# Designing an antibody against a Paenibacillus protease inhibitor

The target was a protease inhibitor I42 family protein from Paenibacillus, possibly a single domain of it. The site was a surface of strands and adjoining loops, and the binder was an antibody Fv. Nothing here was measured: the structures and every effect on binding came from a computer prediction.

Target sequence: MNVNLINIETGKSFEITLNENTSTGYSWSYVTDEKGLSLESEYIKKSKTENEALVGRAHEKVFMFKAMNSGTYILTFNYSQPWDQGQKAAETKVYTVKIVKSYIKSCEQS

Starting antibody: VH: EVKLLESGPGLVQPSQTLSLTCTVSGFSLTSYYVSWVRQPPGKGLEWIAAISNKGGPFYNSALKSRLSINRDTSKSQVFLKMNSLQTEDTAIYFCTRGLQLGDFQYWGPGTMVTVSS VL: DIQMTQSPPSLSASLGDKVTITCQASQDIKLQLAWYQQKPGKAPRQLIRYIVPLALGTPSRFSGSGSGRDFSFSISNVASEDIASYYCLQRDSGVTFGAGTKLEIK

Folding the sequences together gives this model.
Amino acid sequence: MNVNLINIETGKSFEITLNENTSTGYSWSYVTDEKGLSLESEYIKKSKTENEALVGRAHEKVFMFKAMNSGTYILTFNYSQPWDQGQKAAETKVYTVKIVKSYIKSCEQS
Amino acid sequence: EVKLLESGPGLVQPSQTLSLTCTVSGFSLTSYYVSWVRQPPGKGLEWIAAISNKGGPFYNSALKSRLSINRDTSKSQVFLKMNSLQTEDTAIYFCTRGLQLGDFQYWGPGTMVTVSS
Amino acid sequence: DIQMTQSPPSLSASLGDKVTITCQASQDIKLQLAWYQQKPGKAPRQLIRYIVPLALGTPSRFSGSGSGRDFSFSISNVASEDIASYYCLQRDSGVTFGAGTKLEIK
Repeated sequence: MNVNLINIETGKSFEITLNENTSTGYSWSYVTDEKGLSLESEYIKKSKTENEALVGRAHEKVFMFKAMNSGTYILTFNYSQPWDQGQKAAETKVYTVKIVKSYIKSCEQS
Repeated sequence: EVKLLESGPGLVQPSQTLSLTCTVSGFSLTSYYVSWVRQPPGKGLEWIAAISNKGGPFYNSALKSRLSINRDTSKSQVFLKMNSLQTEDTAIYFCTRGLQLGDFQYWGPGTMVTVSS
Repeated sequence: DIQMTQSPPSLSASLGDKVTITCQASQDIKLQLAWYQQKPGKAPRQLIRYIVPLALGTPSRFSGSGSGRDFSFSISNVASEDIASYYCLQRDSGVTFGAGTKLEIK
């Protein structure tokens, strides 16, 4: 209940989208257990309704991960000021990522 | 394989300065938090200090005036100094690694420090 | 500073019992609560990381629950290998362990 659950197969990718307002000096960063996830990309989602990045408004930050190895892994996001690593995060989000092997391999079905 | 190993003086006298070293292997100090946790004989656990992956120090507020934590990333070592030792500082001192402040995933075996005249 | 009130200070259980340990924080600590096990003569081991999620290698008979300021840790089907002291930890503001709970088997 207190953490978000993600179920995914090995080799598949998923996205985490987080609200971010860099005009305040805050940004999202993540930490995760070894060997479970690989970061594929990290980008700011372009808004079609407003030019938010130009005026320094809130935007959506996207992290895309690939599921590498079966198991259960913790993925933690912290919203903090990069230059002030000594301060606690203003917000923390925690995901439990449960990775299972794909049922069917790429070779011929027999 | 992740390993942490504490080393220290064993026996020290009151008013002296404690110097502890945590030597790590299997990971880079620039990627993780390393912390010191102590346990007096027969008592509970007490967090002392941490150094972040970026080298930022954190201290237990009750002990902060006596503490200094530093590191040498090229030697894979973290150093703890504690001034003005008292007999109440007698404890096993553990070095531990985690992903953030207060996260203790891997532990060294600990080193006993006895403060006695 | 955040105070953590852990209870009970000790427990005695029979094999197969369910036991529950509680921790109360002096203020809301959000998700920033973990549970540790320490067997006699050994370094502590992380069991639960953020109230509920089990750390790698933690048997499923261990569980955690709670929110805000009030948290519980349970062991179902207690086994002889569970003889240990158990500590809660908060890391929302500073880092504070509970005083610990010693579990013994009758």

Numbering is sequential along each chain. On the target, the strands supplied V31, T32, I74, T76, N78, T92, V94 and T96, and the loops supplied M1, V3, D33, E34, Q85, G86 and K88. Each design was built on and compared with the current lead, initially the starting antibody.

## Heavy-chain K to N at position 54

Swapping K to N at heavy-chain position 54 sharply decreased predicted affinity. This CDR-H2 lysine had only grazed target Q85, yet the variant could not be placed reliably on the target. So faint a contact did not explain the drop.

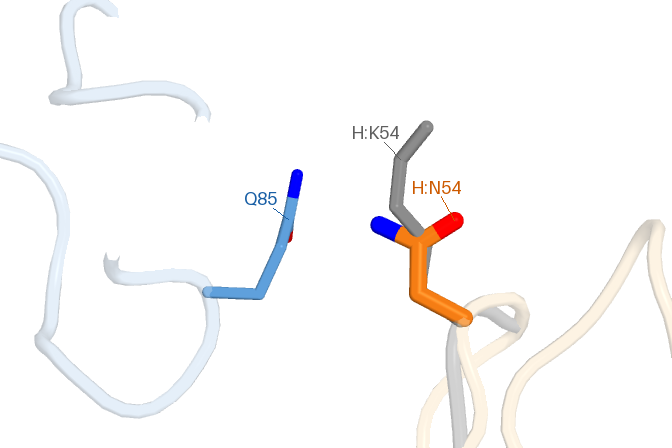
Heavy-chain K to N at position 54 near target Q85, overlaid on the earlier pose, with the old side chain gray, the new one orange and the target blue. Only one of the repeated predictions is pictured each time, with dashes for its possible hydrogen bonds; a bond that most other predictions lack is treated as absent in the text.

## Heavy-chain Y to K at position 32 and L to Y at position 99

A design pairing heavy-chain Y to K at position 32 with L to Y at position 99 came out far behind in the prediction. Y32 had hydrogen-bonded to and rested against target E34, while L99 had covered target V31 and T32. No dependable pose emerged, and neither swap could be singled out.

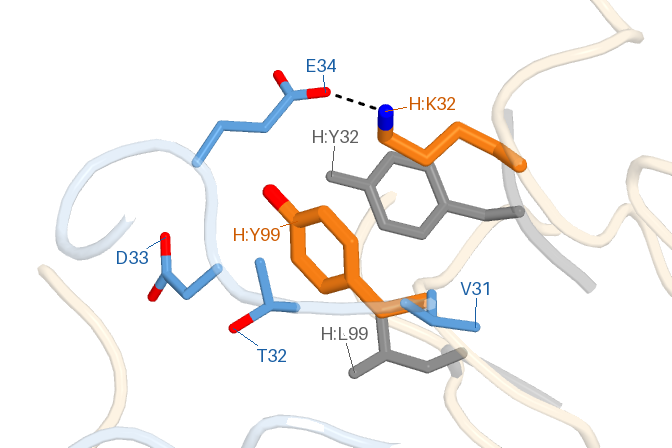
The heavy-chain swaps at positions 32 and 99 beside target V31, T32, D33 and E34.

## Heavy-chain Y to W at position 33 and light-chain L to G at position 56

Predicted affinity increased with Y to W at heavy-chain position 33 and L to G at light-chain position 56. The tyrosine had scarcely reached target Q85, whereas the broader tryptophan ring lay against it. Neither residue at position 56 made lasting target contact. Light-chain K30 gained a hydrogen bond to the target A89 backbone, and heavy-chain Q105 lost one to target D33.

The ring offered a plausible explanation, but the swaps were never separated. Both entered the current lead.

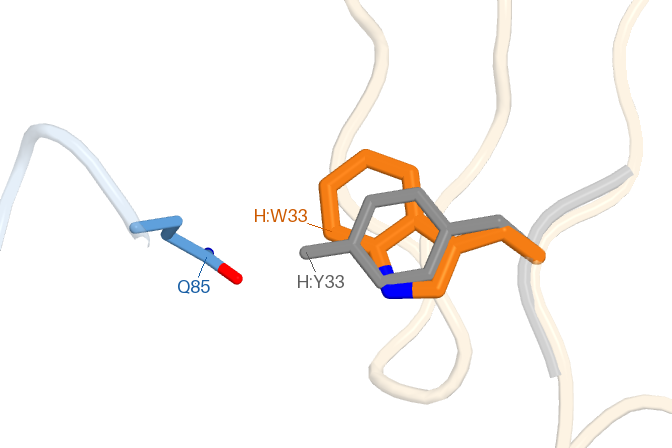
Heavy-chain Y to W at position 33 beside target Q85, with the old binder overlaid on the new pose.

## Light-chain L to F at position 31 and R to L at position 49

Light-chain L to F at position 31 with R to L at position 49 was computed to be unfavorable. Position 31 still touched target M1 and T92, and framework position 49 still touched target I74. Light-chain K30 lost its backbone hydrogen bond. Extra bulk had added no partners, though the lost positive charge might also have mattered.

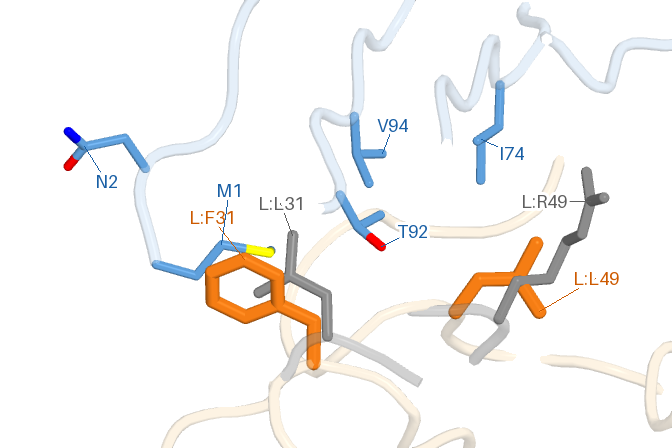
The light-chain swaps at positions 31 and 49 among target M1, N2, I74, T92 and V94.

## Light-chain K to R at position 30

The design with K to R at light-chain position 30 was inferior by the score. Arginine kept the hydrogen bond to the target A89 backbone and added one to A90, but also pressed against target K88. Repulsion between the positive charges may have outweighed the extra bond.

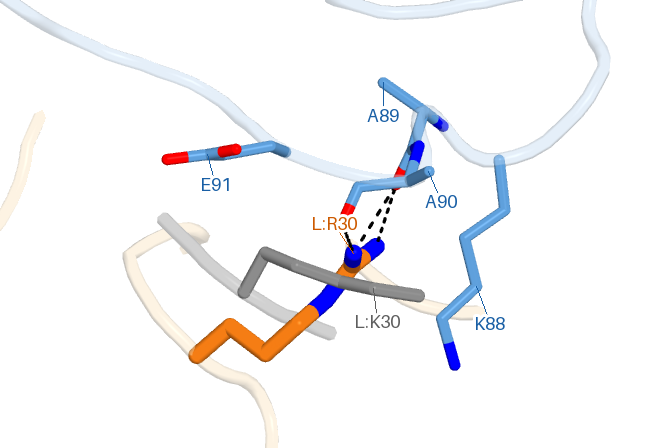
Light-chain K to R at position 30 near target K88, A89, A90 and E91.

## Light-chain Y to I at position 50

Predicted affinity fell steeply with Y to I at light-chain position 50. The CDR-L2 tyrosine had spanned target I74, T76 and V94, and without it the pose became uncertain. Isoleucine, though hydrophobic, probably lacked the reach and flat face to cover this patch.

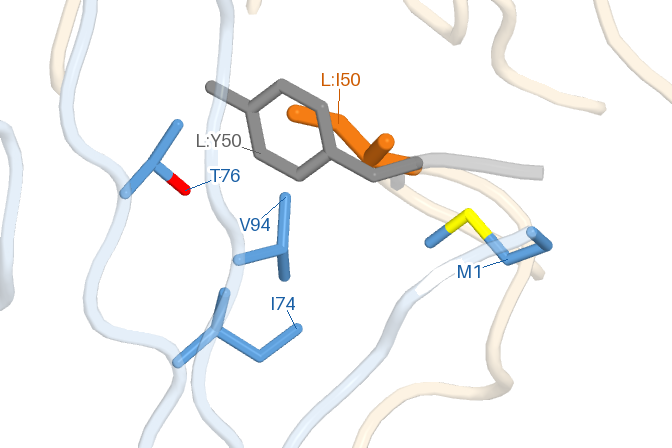
Light-chain Y to I at position 50, overlaid on the earlier pose, with target M1, I74, T76 and V94.

## Light-chain Q to F at position 32

Swapping Q to F at light-chain position 32 came out ahead in the prediction. Glutamine had hydrogen-bonded to target N78 and T92; phenylalanine instead lay against T92. Heavy-chain Y32 and W33 gained packing against target E34 and G86, respectively, and heavy-chain Q105 regained its bond to target D33, while light-chain K30 lost its backbone bond.

Exposed hydrogen bonds compete with water, so covering the threonine with a ring may have been worth more. This design became the current lead.

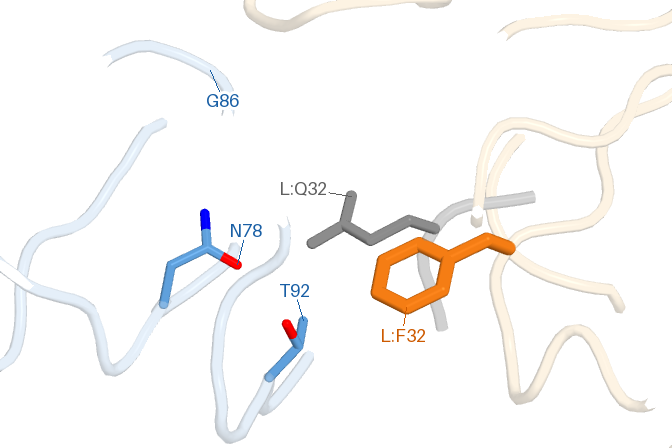
Light-chain Q to F at position 32 with target N78, G86 and T92.

## Heavy-chain Y to K at position 32

On its own, Y to K at heavy-chain position 32 left predicted affinity about unchanged. Lysine still leaned on target E34, but lost the hydrogen bond and formed no salt bridge. Small contacts with target G86 and V3 also disappeared. The tyrosine's bond seemed dispensable here, but without a gain the swap was not kept.

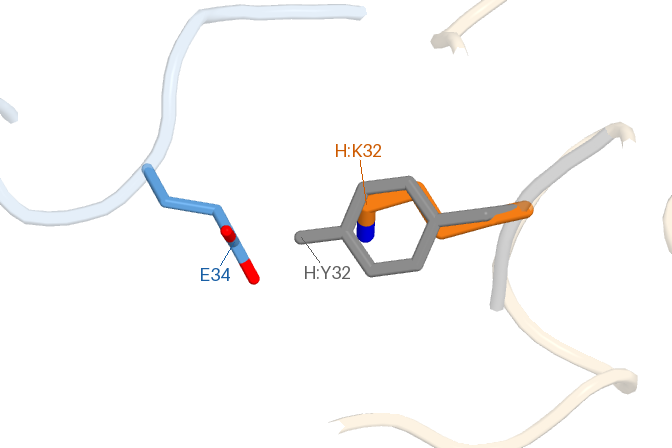
Heavy-chain Y to K at position 32 beside target E34.

## Heavy-chain G to D at position 56

G to D at heavy-chain position 56 was computed to be strongly unfavorable. Glycine had just brushed target Q85, and aspartate found no stable partner. Heavy-chain S52 and F58 both lost contact with Q85, and heavy-chain Q105 with target D33. Glycine permits unusual backbone angles, so its replacement may have distorted CDR-H2.

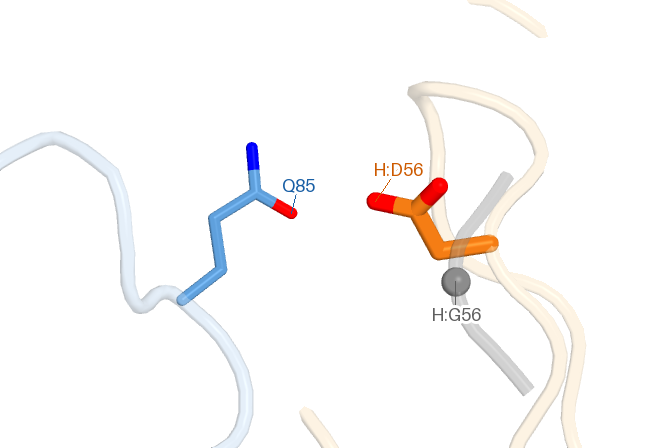
Heavy-chain G to D at position 56 near target Q85.

## Heavy-chain R to Y at position 97

A large decrease in predicted affinity followed R to Y at heavy-chain position 97. The CDR-H3 arginine had formed a salt bridge with target E34, whereas tyrosine made no persistent contact. Heavy-chain Q105 also let go of target D33. This acidic loop apparently needed a positive partner.

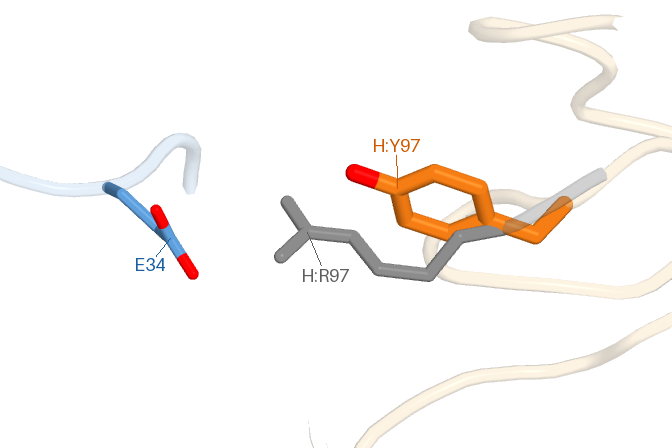
Heavy-chain R to Y at position 97 beside target E34.

## Heavy-chain F to S at position 58 and Q to Y at position 105

Heavy-chain F to S at position 58 with Q to Y at position 105 came out behind in the prediction. F58 had covered target Q85 and G86, and Q105 had hydrogen-bonded to target D33. Neither replacement held on to the target, and contacts with target E34 and V31 were lost elsewhere. Either swap could have been responsible.

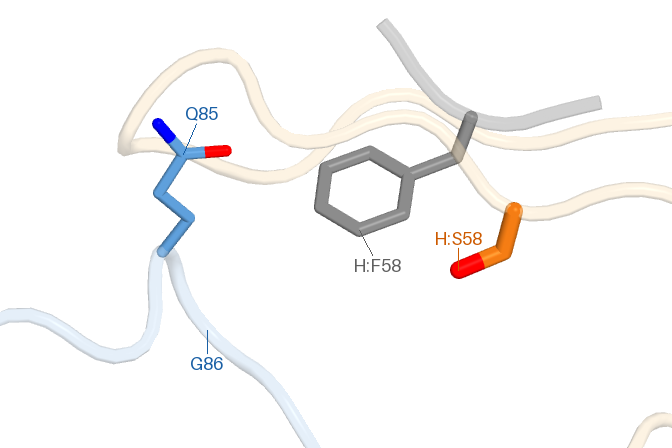
Heavy-chain F to S at position 58 with target Q85 and G86.

## Light-chain R to L at position 49 and D to T at position 92

Combining light-chain R to L at position 49 with D to T at position 92 gave a design far inferior by the score. In the current lead, R49 formed a salt bridge with target D33, and D92 formed one with target K88. Leucine retained only the packing on target I74, and threonine merely skimmed target Q87. Heavy-chain contacts also rearranged. Losing both charge pairs was the likely cost, though their shares were unknown.

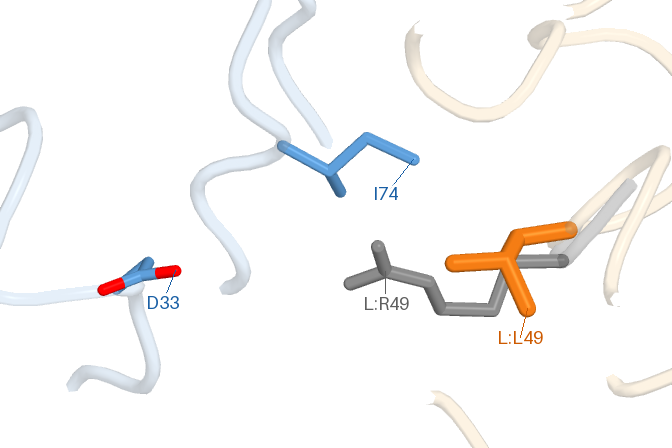
Light-chain R to L at position 49 with target D33 and I74.

## Heavy-chain F to L at position 58 and light-chain F to D at position 32

Predicted affinity dropped greatly with F to L at heavy-chain position 58 and F to D at light-chain position 32. Leucine lost the ring's contacts with target Q85 and G86. Aspartate left target T92 for a salt bridge with target K88, while hydrogen bonds to target Q85 and N78 vanished elsewhere. The new charge pair apparently could not offset these combined losses.

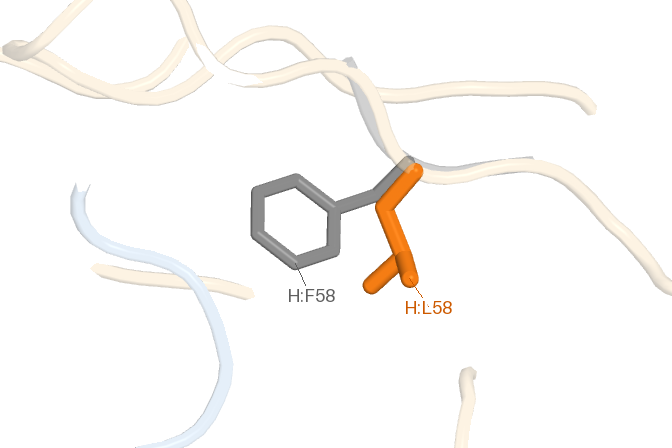
Heavy-chain F to L at position 58, with the old binder overlaid on the new pose and no target residue near enough to draw.

## Light-chain L to N at position 31

L to N at light-chain position 31 was highly unfavorable in the computation. Leucine had nestled among target M1, T92 and V94, and the variant had no trustworthy pose. A polar amide probably suited this largely nonpolar patch poorly.

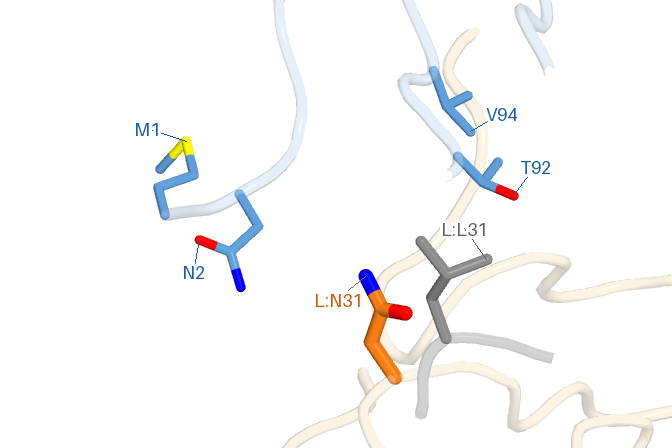
Light-chain L to N at position 31 among target M1, N2, T92 and V94.

## Light-chain V to P at position 52

The design with V to P at light-chain position 52 fell far behind in the prediction. Valine had touched target V3; with proline, the antibody's placement became unreliable. Proline restricts the backbone and may have reshaped the loop carrying light-chain Y50.

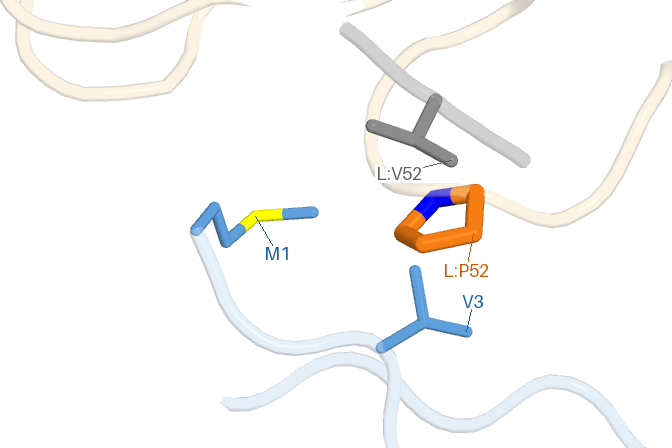
Light-chain V to P at position 52, overlaid on the earlier pose, near target M1 and V3.

## Heavy-chain L to R at position 99

Swapping L to R at heavy-chain position 99 greatly decreased predicted affinity. Arginine still lay against target V31 and T32, but gained no salt bridge with nearby D33, and packing on target E34, G86 and V3 was lost elsewhere. Together with the earlier tyrosine design, this suggested that the spot suited a compact, nonpolar side chain.

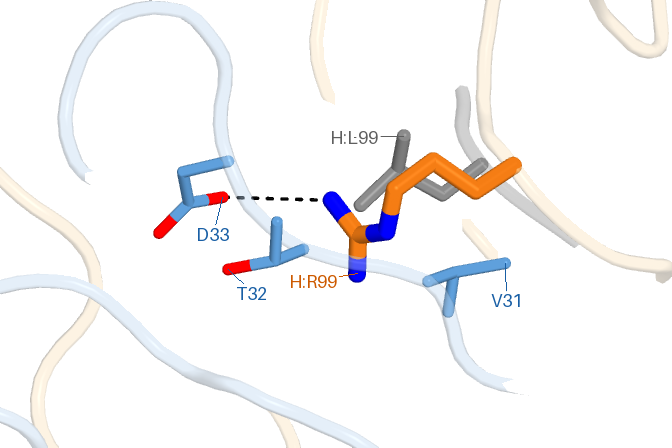
Heavy-chain L to R at position 99 with target V31, T32 and D33.

## Light-chain R to Y at position 49

By the score, R to Y at light-chain position 49 was much inferior. Tyrosine kept the contact with target I74 but lost the salt bridge to target D33. Heavy-chain Y32 and R97 then shifted their polar bonds from target E34 to D33. As in both leucine designs, touching I74 seemed insufficient without the positive charge.

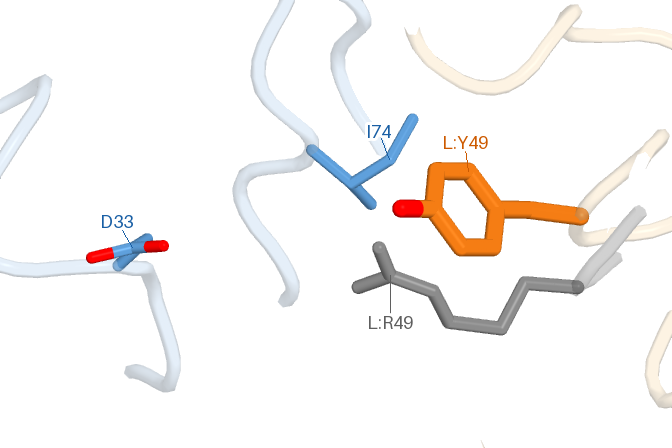
Light-chain R to Y at position 49 with target D33 and I74.

## Heavy-chain K to N at position 54

Applied to the current lead, K to N at heavy-chain position 54 increased predicted affinity. Both residues rested against target Q85, but with asparagine, heavy-chain N53 gained a hydrogen bond to Q85 and heavy-chain W33 shifted onto it from target G86.

The same swap had been strongly unfavorable in the starting antibody. The shorter side chain may have helped only once intervening swaps had settled the loops around Q85. It was kept.

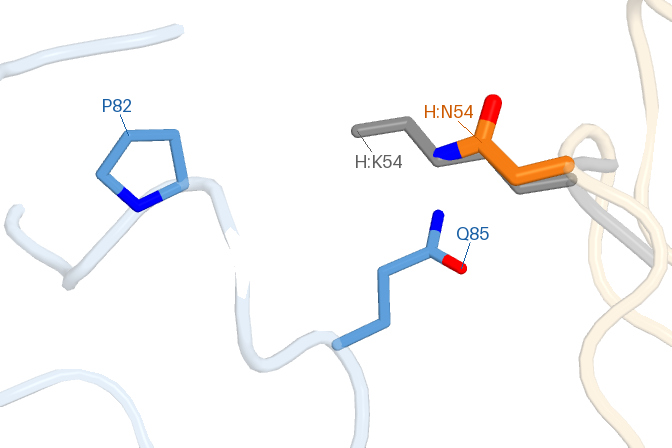
Heavy-chain K to N at position 54 with target P82 and Q85.

## The resulting antibody

That design was the best overall, far ahead of the start in the prediction and with a confidently modelled interface. It carried heavy-chain W33 and N54 and light-chain F32 and G56.

Final antibody: VH: EVKLLESGPGLVQPSQTLSLTCTVSGFSLTSYWVSWVRQPPGKGLEWIAAISNNGGPFYNSALKSRLSINRDTSKSQVFLKMNSLQTEDTAIYFCTRGLQLGDFQYWGPGTMVTVSS VL: DIQMTQSPPSLSASLGDKVTITCQASQDIKLFLAWYQQKPGKAPRQLIRYIVPLAGGTPSRFSGSGSGRDFSFSISNVASEDIASYYCLQRDSGVTFGAGTKLEIK

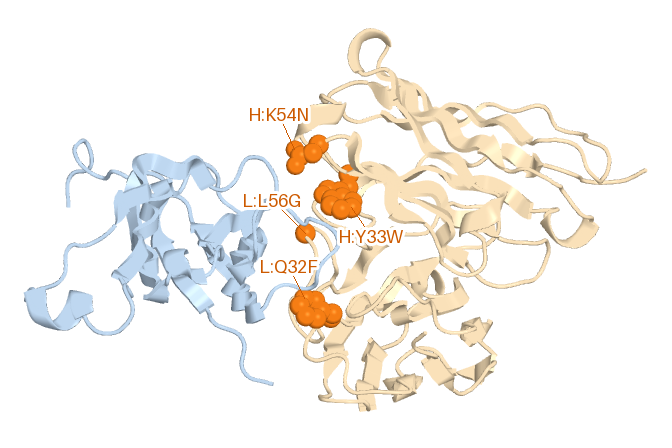
The final complex, with the target pale blue, the antibody pale orange and the changed side chains as orange spheres.

## What this target wants from a binder

On the strands, the predictions favored well-fitted hydrophobic side chains: light-chain Y50 over target I74, T76 and V94, light-chain L31 by M1 and V94, light-chain F32 on T92, and heavy-chain L99 on V31 and T32.

On the loops, they favored opposite charges, with heavy-chain R97 facing target E34 and light-chain R49 facing D33. Around target Q85, they favored heavy-chain W33 and F58 alongside the small polar S52, N53 and N54. The evidence for W33, F58 and the salt bridge from light-chain D92 to target K88 came only from paired swaps.

The predictions disfavored removing those charge pairs, crowding target K88 with positive charge, and putting polar residues on the nonpolar patches. They also argued against aspartate at heavy-chain position 56 and proline at light-chain position 52, where loop shape probably mattered more than direct contact.